The starting design was a 92-residue minibinder directed against an LRRCT domain-containing protein from Bilateria. It lay with its second strand paired along a strand of the target, its first strand alongside, and two helices resting on the neighboring surface. All structures and binding outcomes described here were computed, and none was measured.

Target sequence: RPCLWSLSRVLYGNKISELPKGVFDGLYALQLLLLNANTITCVRADTFQDLQNLSLLSLYDNKIQSLSKGTVSSLRAIQTLHLAQNPFICDCHLRWLADYLRSNPIETSGARCASPARLANKRIGQVKSKKFRCSGGSSRDLRRHTRVCAYYPVLYG

Starting design: QGMTIYTAEYGGVLTIAVTMADNNSKKSRVEQYRQVALFLLREAREESSDEEDEELFEEFEEALENDEDLTVDELFDIIVKLQSAIKKAAKQ

Backbone model:
Amino acid sequence: RPCLWSLSRVLYGNKISELPKGVFDGLYALQLLLLNANTITCVRADTFQDLQNLSLLSLYDNKIQSLSKGTVSSLRAIQTLHLAQNPFICDCHLRWLADYLRSNPIETSGARCASPARLANKRIGQVKSKKFRCSGGSSRDLRRHTRVCAYYPVLYG
Amino acid sequence: QGMTIYTAEYGGVLTIAVTMADNNSKKSRVEQYRQVALFLLREAREESSDEEDEELFEEFEEALENDEDLTVDELFDIIVKLQSAIKKAAKQ
């Protein structure tokens, strides 16, 4: 039987921290996914698209500045979400997350805003969603302040 | 039984994926975390020979096997500490 994975905690000095497209595709039975304590900066909207039975997702202690709404839209069974210890930028692009967590109190690790300064250290699900603003009241700032998953080629596949 | 734990590093990302593929098992979230923690405990003990760590591992084992009141959050704290111990041992 092939080993799909190895625990490489010993062997890699590579600091690149993007999840390859499709890395979790086809894992329909997966119920727990622990991605905590990595250096993930970017989560594509379709990363978790096949994880319909996933009940717990931990992204605790990574380098994530923003998440698109698509990252959670396929998680129909989700009950627990850990997002703390990430440098979230709480602007208008993350307002959906505040709304989502207010209606679905599944974030139990204490995820907080790192910026802007007026929202620093406030819990995302406890800040009124209208406080999540972009400069000039538009979404144009997404390109300026987030490291989004661009369509640039990824050397490792 | 009915649980598969996958660990991997890909592009510098350490991934732990767990599946509970027993189609007739309705294990609670607490029990799922308990089994993940027990797996990680075995991994940490095989990698470490530190005497202080072994006392901690014995304490975790007692709790994981006998404390029916552990919450998901308490189990997650144990999991995080075990992951840290595995990373520490791998550097030795």
């Amino acid at each position: 039987r092939p080993c799909l994975w190895s625990l490489s905690r010993v062997l890699y000095g590579n600091k690149i921290s993007e999840l390859p497209k499709g890395v979790f595709d086809g894992l329909y039975a997966l119920q727990l996914l622990l991605l905590n304590a990595n250096t993930i900066t970017c989560v594509r909207a379709d990363t978790f698209q096949d994880l319909q039975n996933l009940s717990l997702l931990s992204l605790y202690d990574n380098k994530i500045q923003s998440l698109s709404k698509g990252t959670v839209s396929s998680l129909r069974a989700i009950q627990t979400l850990h997002l703390a210890q990430n440098p979230f930028i709480c602007d208008c692009h993350l307002r959906w997350l505040a709304d989502y967590l207010r209606s679905n109190p599944i974030e139990t690790s204490g995820a907080r805003c790192a910026s802007p300064a007026r929202l620093a250290n406030k819990r995302i699900g406890q800040v009124k969603s209208k406080k999540f603003r972009c400069s000039g009241g538009s979404s144009r700032d997404l390109r300026r302040h987030t490291r989004v998953c661009a369509y640039y080629p990824v050397l490792y596949g | 039984q009915g649980m598969t734990i996958y660990t991997a590093e890909y592009g510098g990302v350490l991934t732990i994926a767990v599946t509970m593929a027993d189609n007739n098992s309705k294990k609670s979230r607490v029990e799922q975390y308990r089994q993940v923690a027990l797996f990680l405990l075995r991994e940490a003990r095989e990698e470490s020979s530190d005497e202080e760590d072994e006392e901690l591992f014995e304490e975790f084992e007692e709790a994981l096997e006998n404390d029916e009141d552990l919450t998901v959050d308490e189990l997650f704290d144990i999991i995080v500490k075990l992951q840290s111990a595995i990373k520490k041992a791998a550097k030795q």

Binder I16 and V18 made backbone hydrogen bonds with target L34 and L32. The alternating side chains of the binder's strand, T15, A17 and T19, met a hydrophobic patch formed by target W5, F24, L30 and L35. From the second helix, binder R29 hydrogen-bonded to target Q79 and T80, and binder Y33 lay against target L32 and L56. From the fourth helix, binder F76 covered target N36, S58, Y60 and H82. Each mutant was built from the best design up to that point, called the baseline, and compared with it. All mutations were in the binder.

The first mutant carried I16V, and neither it nor the baseline was predicted to be the better binder. Valine kept both the backbone pairing and the side-chain contact with target L34, although the pose shifted and binder T15 lost touch with target F24. Both residues are β-branched and well suited to a strand, and the extra carbon of isoleucine appeared to be dispensable. The baseline was kept.

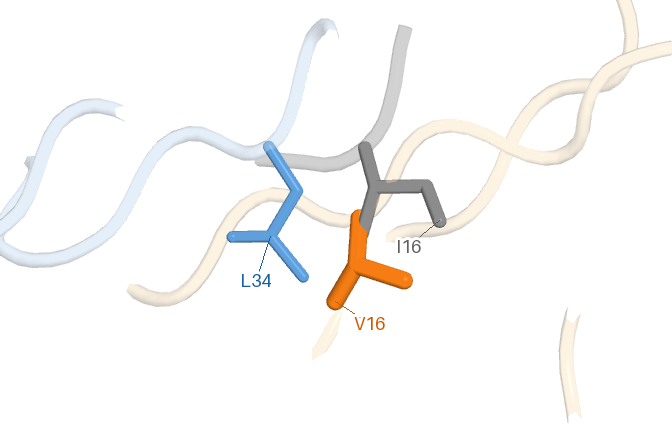
I16V beside target L34, with the old side chain in gray, the new one in orange and the target in blue. In every panel, a dashed line is a polar contact in that particular model; the discussion ignores those that don't recur across predictions.

With A21V and V36Y together, the baseline was expected to remain the better binder. Binder A21, in a loop, had no persistent contact with the target, and V36, in the second helix, only grazed target L34. The mutant could not be placed reliably, so its contacts were unknown. A tyrosine ring may have been too large for the space beside the paired strands, but its effect could not be separated from that of A21V.

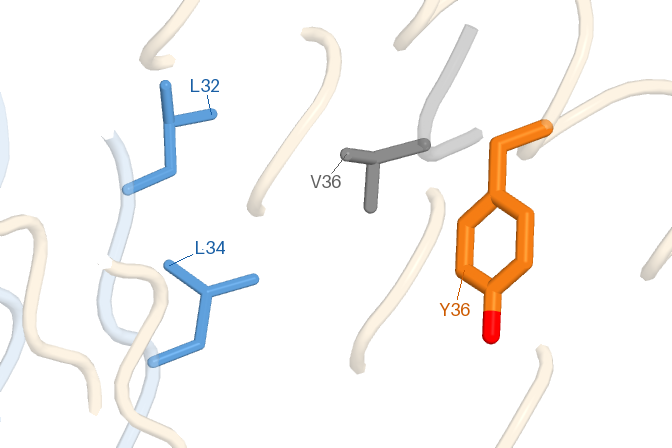
V36Y near target L32 and L34, with the mutant laid onto the earlier design's pose.

The combination of G11L, A17K and D73N was predicted to be detrimental to binding, and it yielded no dependable pose. Binder G11 had lightly touched target N14 and I16, binder D73 had brushed target T108, and binder A17 had rested on target L30. A long, charged lysine seemed a poor match for that leucine, though replacing a flexible loop glycine could also have contributed.

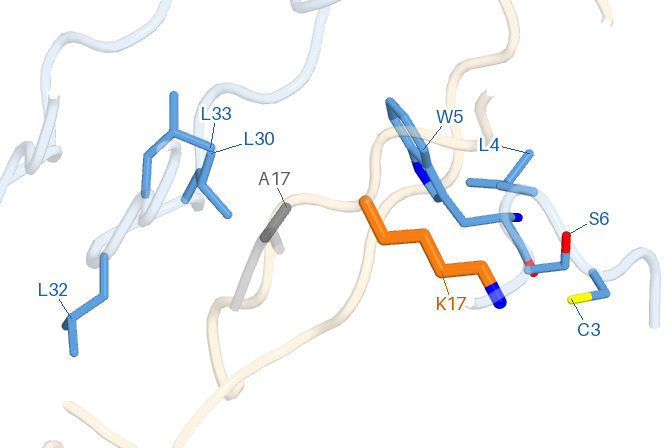
A17K among target W5, L30, L32 and L33, with the mutant laid onto the earlier design's pose.

L14S, T19L and D73Y were jointly expected to lower affinity, and the model could not settle on a bound arrangement. In the baseline, the backbone of binder L14 bonded to target N38, binder T19 lay against target L30, and D73 was peripheral. Serine and leucine both favor strands less than threonine does, so the pairing strand may have suffered, but no single mutation could be blamed.

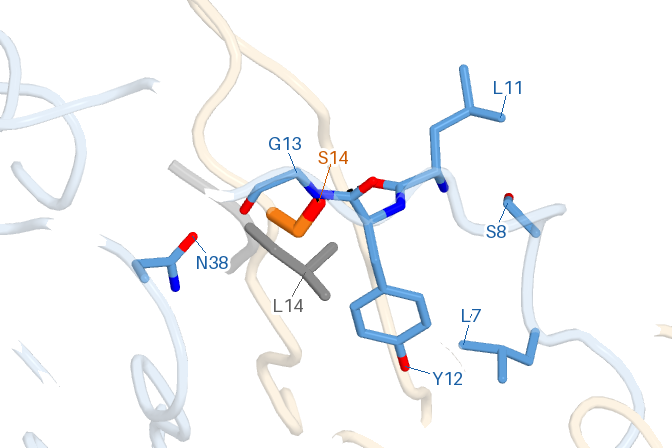
L14S with target L7, L11, Y12 and N38 nearby.

Swapping in A17K and I86F left a weaker predicted binder, again without a trustworthy pose. Binder I86, in the fourth helix, had made no lasting contact with the target, whereas A17 had sat against target L30. Lysine at position 17 had now appeared in two weaker mutants with different companions. This raised suspicion that a bulky, charged residue did not fit there, without proving it.

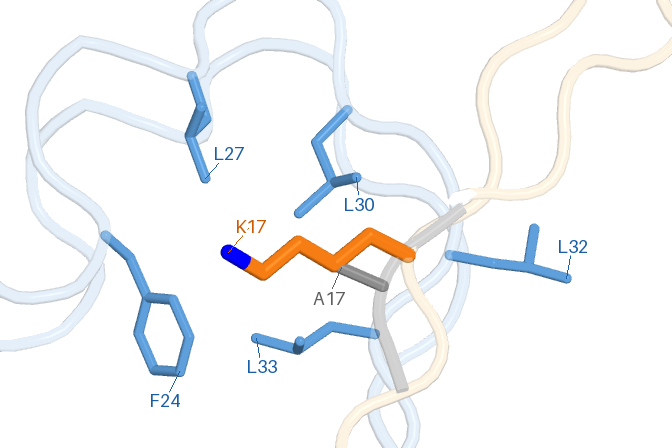
A17K beside target F24, L27, L30, L32 and L33.

Between the baseline and the mutant carrying Y10V, T15I and S84R, the better predicted binder was the mutant. Binder V10 touched target P20, as the tyrosine had, and position 84 made no steady contact as either serine or arginine. Binder I15 kept the threonine's contacts with target F24 and L35 but not with W5. Exchanging a hydroxyl for hydrocarbon in this oily patch, while keeping a β-branched shape, was a plausible source of the gain, although it was not tested alone. All three mutations entered the new baseline.

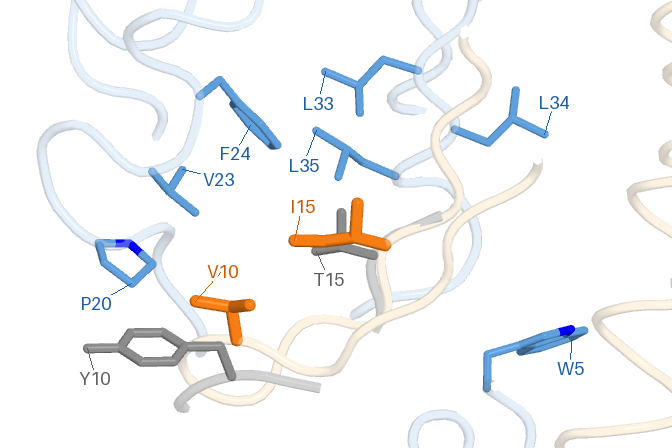
T15I and Y10V with target W5, P20, V23, F24 and L35.

With D73H, the mutant was expected to match the baseline as a binder. Neither aspartate nor histidine at this fourth-helix position engaged the target consistently. Elsewhere, binder Y33 gained a hydrogen bond to target H82 and binder Q83 settled against target N36, a reminder that added contacts need not improve predicted binding. The mutation was not retained.

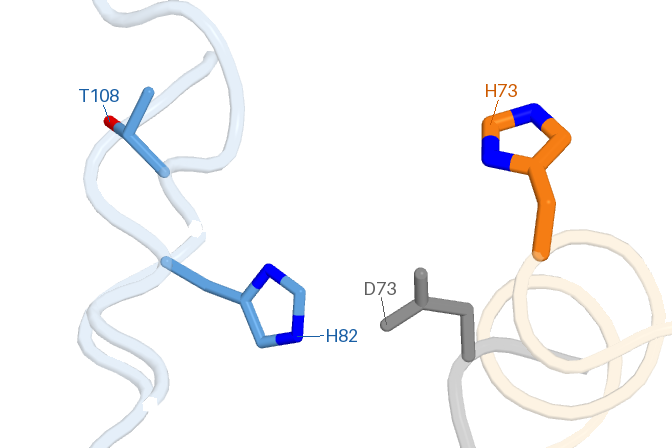
D73H near target H82 and T108.

Applied alone, V18I was predicted to harm binding. Like valine, the isoleucine paired through its backbone with target Q31 and L32 and lay against the L32 side chain. The only contact lost was a distant one, between binder F76 and target S58. The extra carbon may have nudged the binder out of its fit, but the local contacts did not explain the result. Valine stayed.

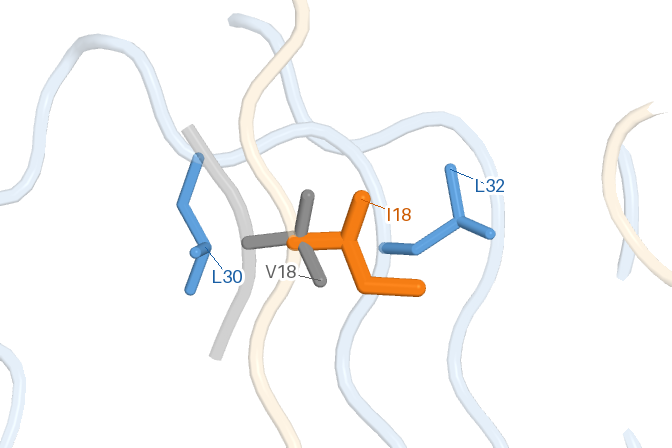
V18I beside target L30 and L32.

A17R, L40G and K87R were together expected to lower affinity sharply, and no reliable pose emerged. Arginine put another long, charged side chain where binder A17 had met target L30. Binder L40 had no regular contact with the target, but glycine in its place could have destabilized the second helix. The fate of the hydrogen bond from binder K87 to the backbone of target A37 was unknown.

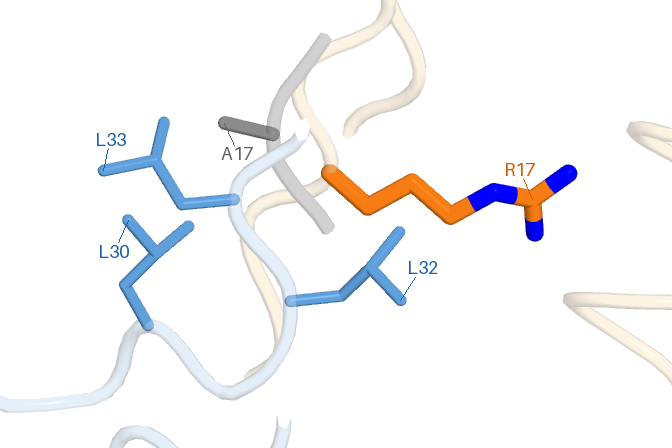
A17R beside target L30, L32 and L33.

Introducing A17Y by itself gave a weaker predicted binder that could not be docked with confidence. Here the loss could be assigned to position 17. Tyrosine is uncharged and generally comfortable in strands, so the likeliest inference was that its ring did not fit where the alanine methyl had met target L30.

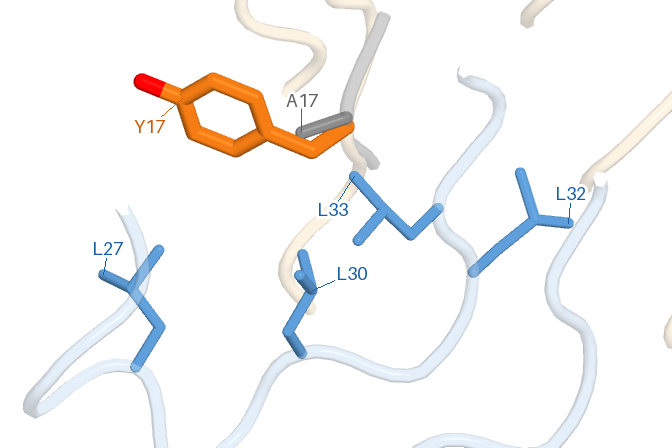
A17Y among target L27, L30, L32 and L33.

Of the baseline and the mutant carrying V13I and I16V, the mutant was predicted to bind far better. Binder V13 had touched target N38 and I40, and the longer isoleucine also reached target I16 and L19. Binder V16 preserved the pairing with target L34. Because I16V had been neutral in an earlier background, the fuller hydrophobic contact at position 13 was the more likely cause, though the two mutations may have cooperated.

The wider interface also adjusted. Binder M20 gained a backbone hydrogen bond to target Q31, binder Y33 left target L32 and bonded to H82, and binder V80 met target N36. Hydrogen bonds from binder R29 to target Q79 and from binder K87 to target A37 disappeared. Both mutations were carried forward.

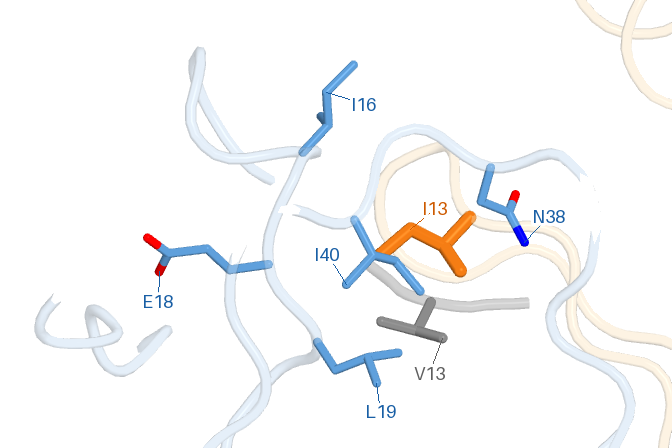
V13I with target I16, E18, L19, N38 and I40, the old binder laid onto the new pose.

With A17G, the baseline was expected to be the better binder by a wide margin. Glycine only skimmed target L30 and L32, and the fourth helix lost contacts as well: binder V80 with target N36, binder Q83 with the backbone of target L34, and binder R84 with target A37. Removing the methyl probably left a gap and made the strand more flexible. Taken with A17Y, this suggested a site that needed a side chain but had room for only a small one.

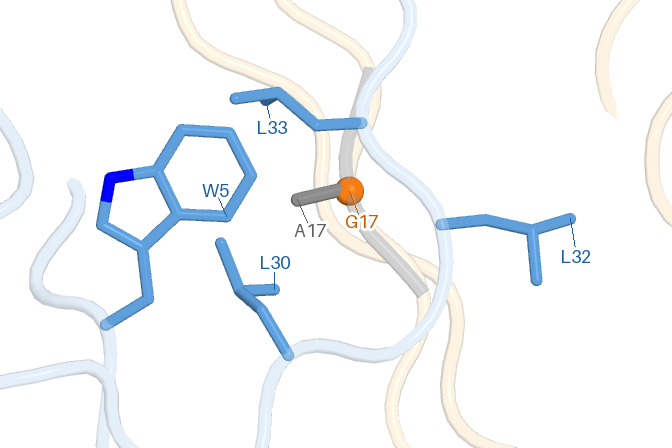
A17G with target W5, L30, L32 and L33.

The pair L14F and K87Y was predicted to be unfavorable for binding. Binder F14 kept the backbone hydrogen bond to target N38. Binder K87 had by now come to lie against that asparagine and hydrogen-bond to it, whereas tyrosine made no stable contact. The bond from binder Q83 to the target L34 backbone was also lost. A flexible lysine seemed to suit this polar loop better than a rigid ring, although L14F may have shared in the loss.

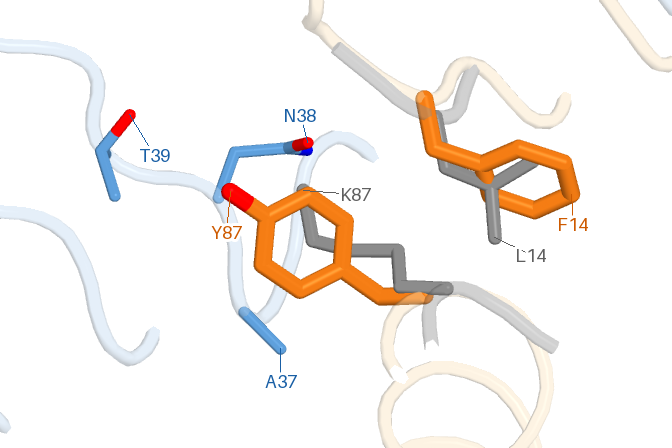
L14F and K87Y near target A37, N38 and T39.

A17I, D22H and Y33F were expected to reduce affinity greatly. Binder I17 still touched target L30, and position 22 stayed clear of the target. Binder F33 lay on target L32 and L56 but lacked the hydroxyl that had bonded to H82. Binder I13 picked up target S17, while binder T19, V80 and Q83 lost contacts with target A29, N36 and L34, respectively. Crowding at position 17 and the missing hydroxyl were both plausible causes.

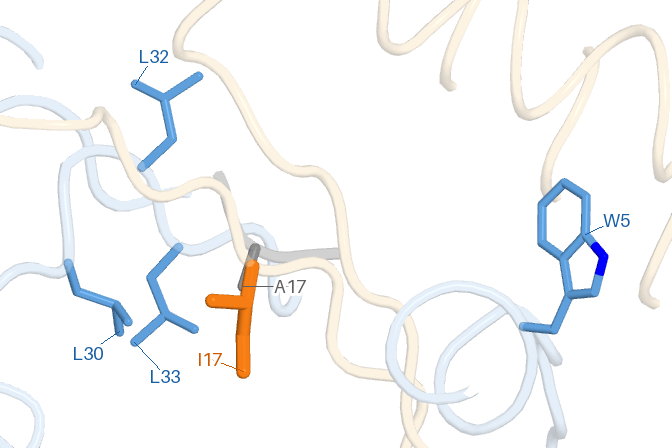
A17I with target W5, L30, L32 and L33.

Substituting I15Y, M20P and F76Y produced a much weaker predicted binder with no credible pose. All three positions had been engaged: binder I15 with target F24 and L35, binder M20 with target Q31, and binder F76 with target N36, S58, Y60 and H82. Proline lacks a backbone NH and tends to interrupt strand pairing, and either tyrosine could have overfilled its site. Their separate effects remained unknown.

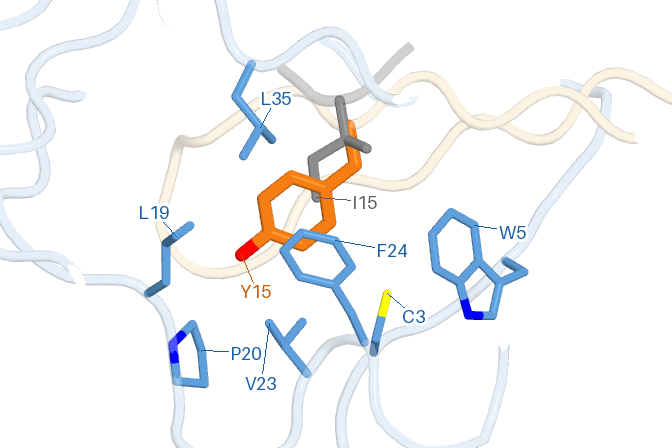
I15Y among target W5, L19, P20, V23, F24 and L35.

Of the baseline and the V72K mutant, the better predicted binder was the mutant. Binder V72, in the fourth helix, had made no sustained contact with the target, but lysine reached target E107 and formed a salt bridge. This pairing of opposite charges at the rim probably accounted for the gain, which came despite binder V10 losing contact with target V23. V72K joined the baseline.

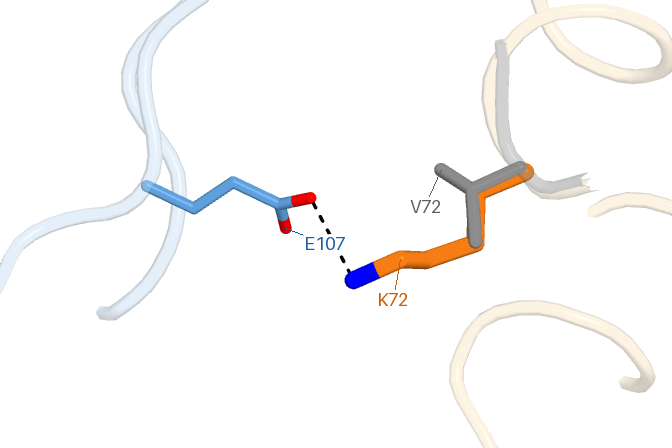
V72K and target E107.

With E9K, L14I and R29I, the baseline was expected to bind far better than the mutant. Position 9 remained marginal. Binder I14 only grazed target L34 and N38, without the backbone hydrogen bond that leucine had made to N38. Binder I29 still touched target L56 but could not replace the arginine's hydrogen bonds to target T80 and the S55 backbone. Binder Y6, V10 and I13 also lost target W5, P20 and I40, respectively, and new contacts with target L4 and L32 did not compensate. The loss of polar anchors at separate sites may have loosened the whole fit.

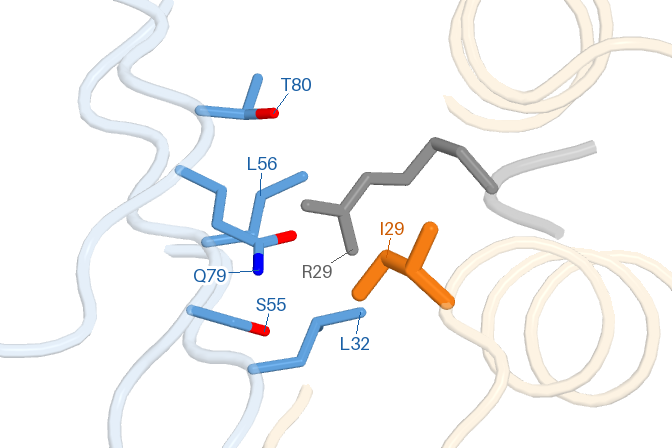
R29I with target L32, S55, L56, Q79 and T80.

Applied together, V16F and A17T were predicted to be severely detrimental. Binder F16 maintained the pairing and contact with target L34, while T17 touched target L30 but lost the alanine's contact with W5. Binder M20 came away from target L32, and binder R29 and Q83 lost hydrogen bonds to target T80 and L34, respectively. Two larger neighboring side chains may have disturbed the seating of the helices, but neither was tested alone. The baseline stood.

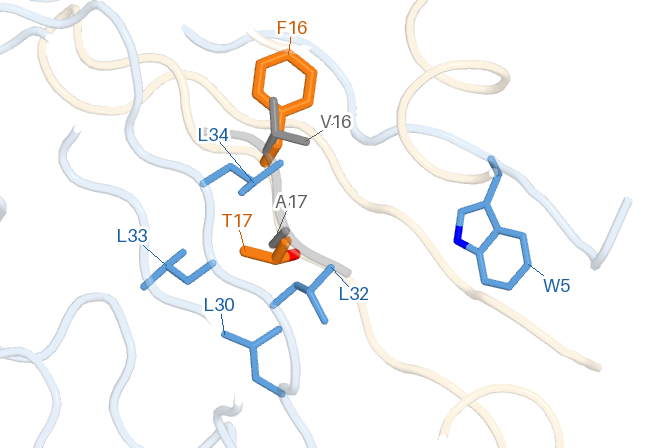
A17T and V16F with target W5, L30, L32, L33 and L34.

The best design overall was therefore the V72K mutant, which also carried Y10V, V13I, T15I, I16V and S84R. It was predicted to bind far better than the starting design, with a confidently modelled interface in which binder R84 also formed a salt bridge with target D61.

Final design: QGMTIYTAEVGGILIVAVTMADNNSKKSRVEQYRQVALFLLREAREESSDEEDEELFEEFEEALENDEDLTKDELFDIIVKLQRAIKKAAKQ

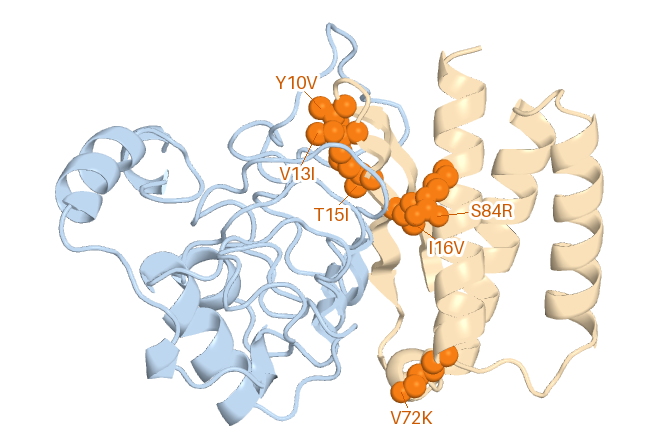
The final complex, with the target in pale blue, the binder in pale orange and the side chains that differ from the start as orange spheres.

Against this target, the predictions favored a binder strand whose backbone paired with target Q31, L32 and L34 and bonded to N38. They favored isoleucine at binder position 13, toward target L19 and I40, and at position 15, toward target F24 and L35, although both arrived with other mutations. Position 16 accepted valine or isoleucine, position 18 preferred valine, and position 17 did best with alanine against target W5 and L30.

Around that strand, the best design used aromatic residues, binder Y33 at target L56 and H82 and binder F76 near target Y60. Its long polar side chains reached the polar surface: binder R29 to target S55 and T80, binder Q83 and K87 to target N36 and N38, and binder K72 and R84 to the acidic target residues E107 and D61. Of these, only K72 was tested in isolation. The predictions argued most clearly against glycine or anything larger than alanine at position 17 and against enlarging V18. More tentatively, they argued against proline in the pairing strand and against trading the helices' hydrogen-bonding side chains for more hydrophobic ones.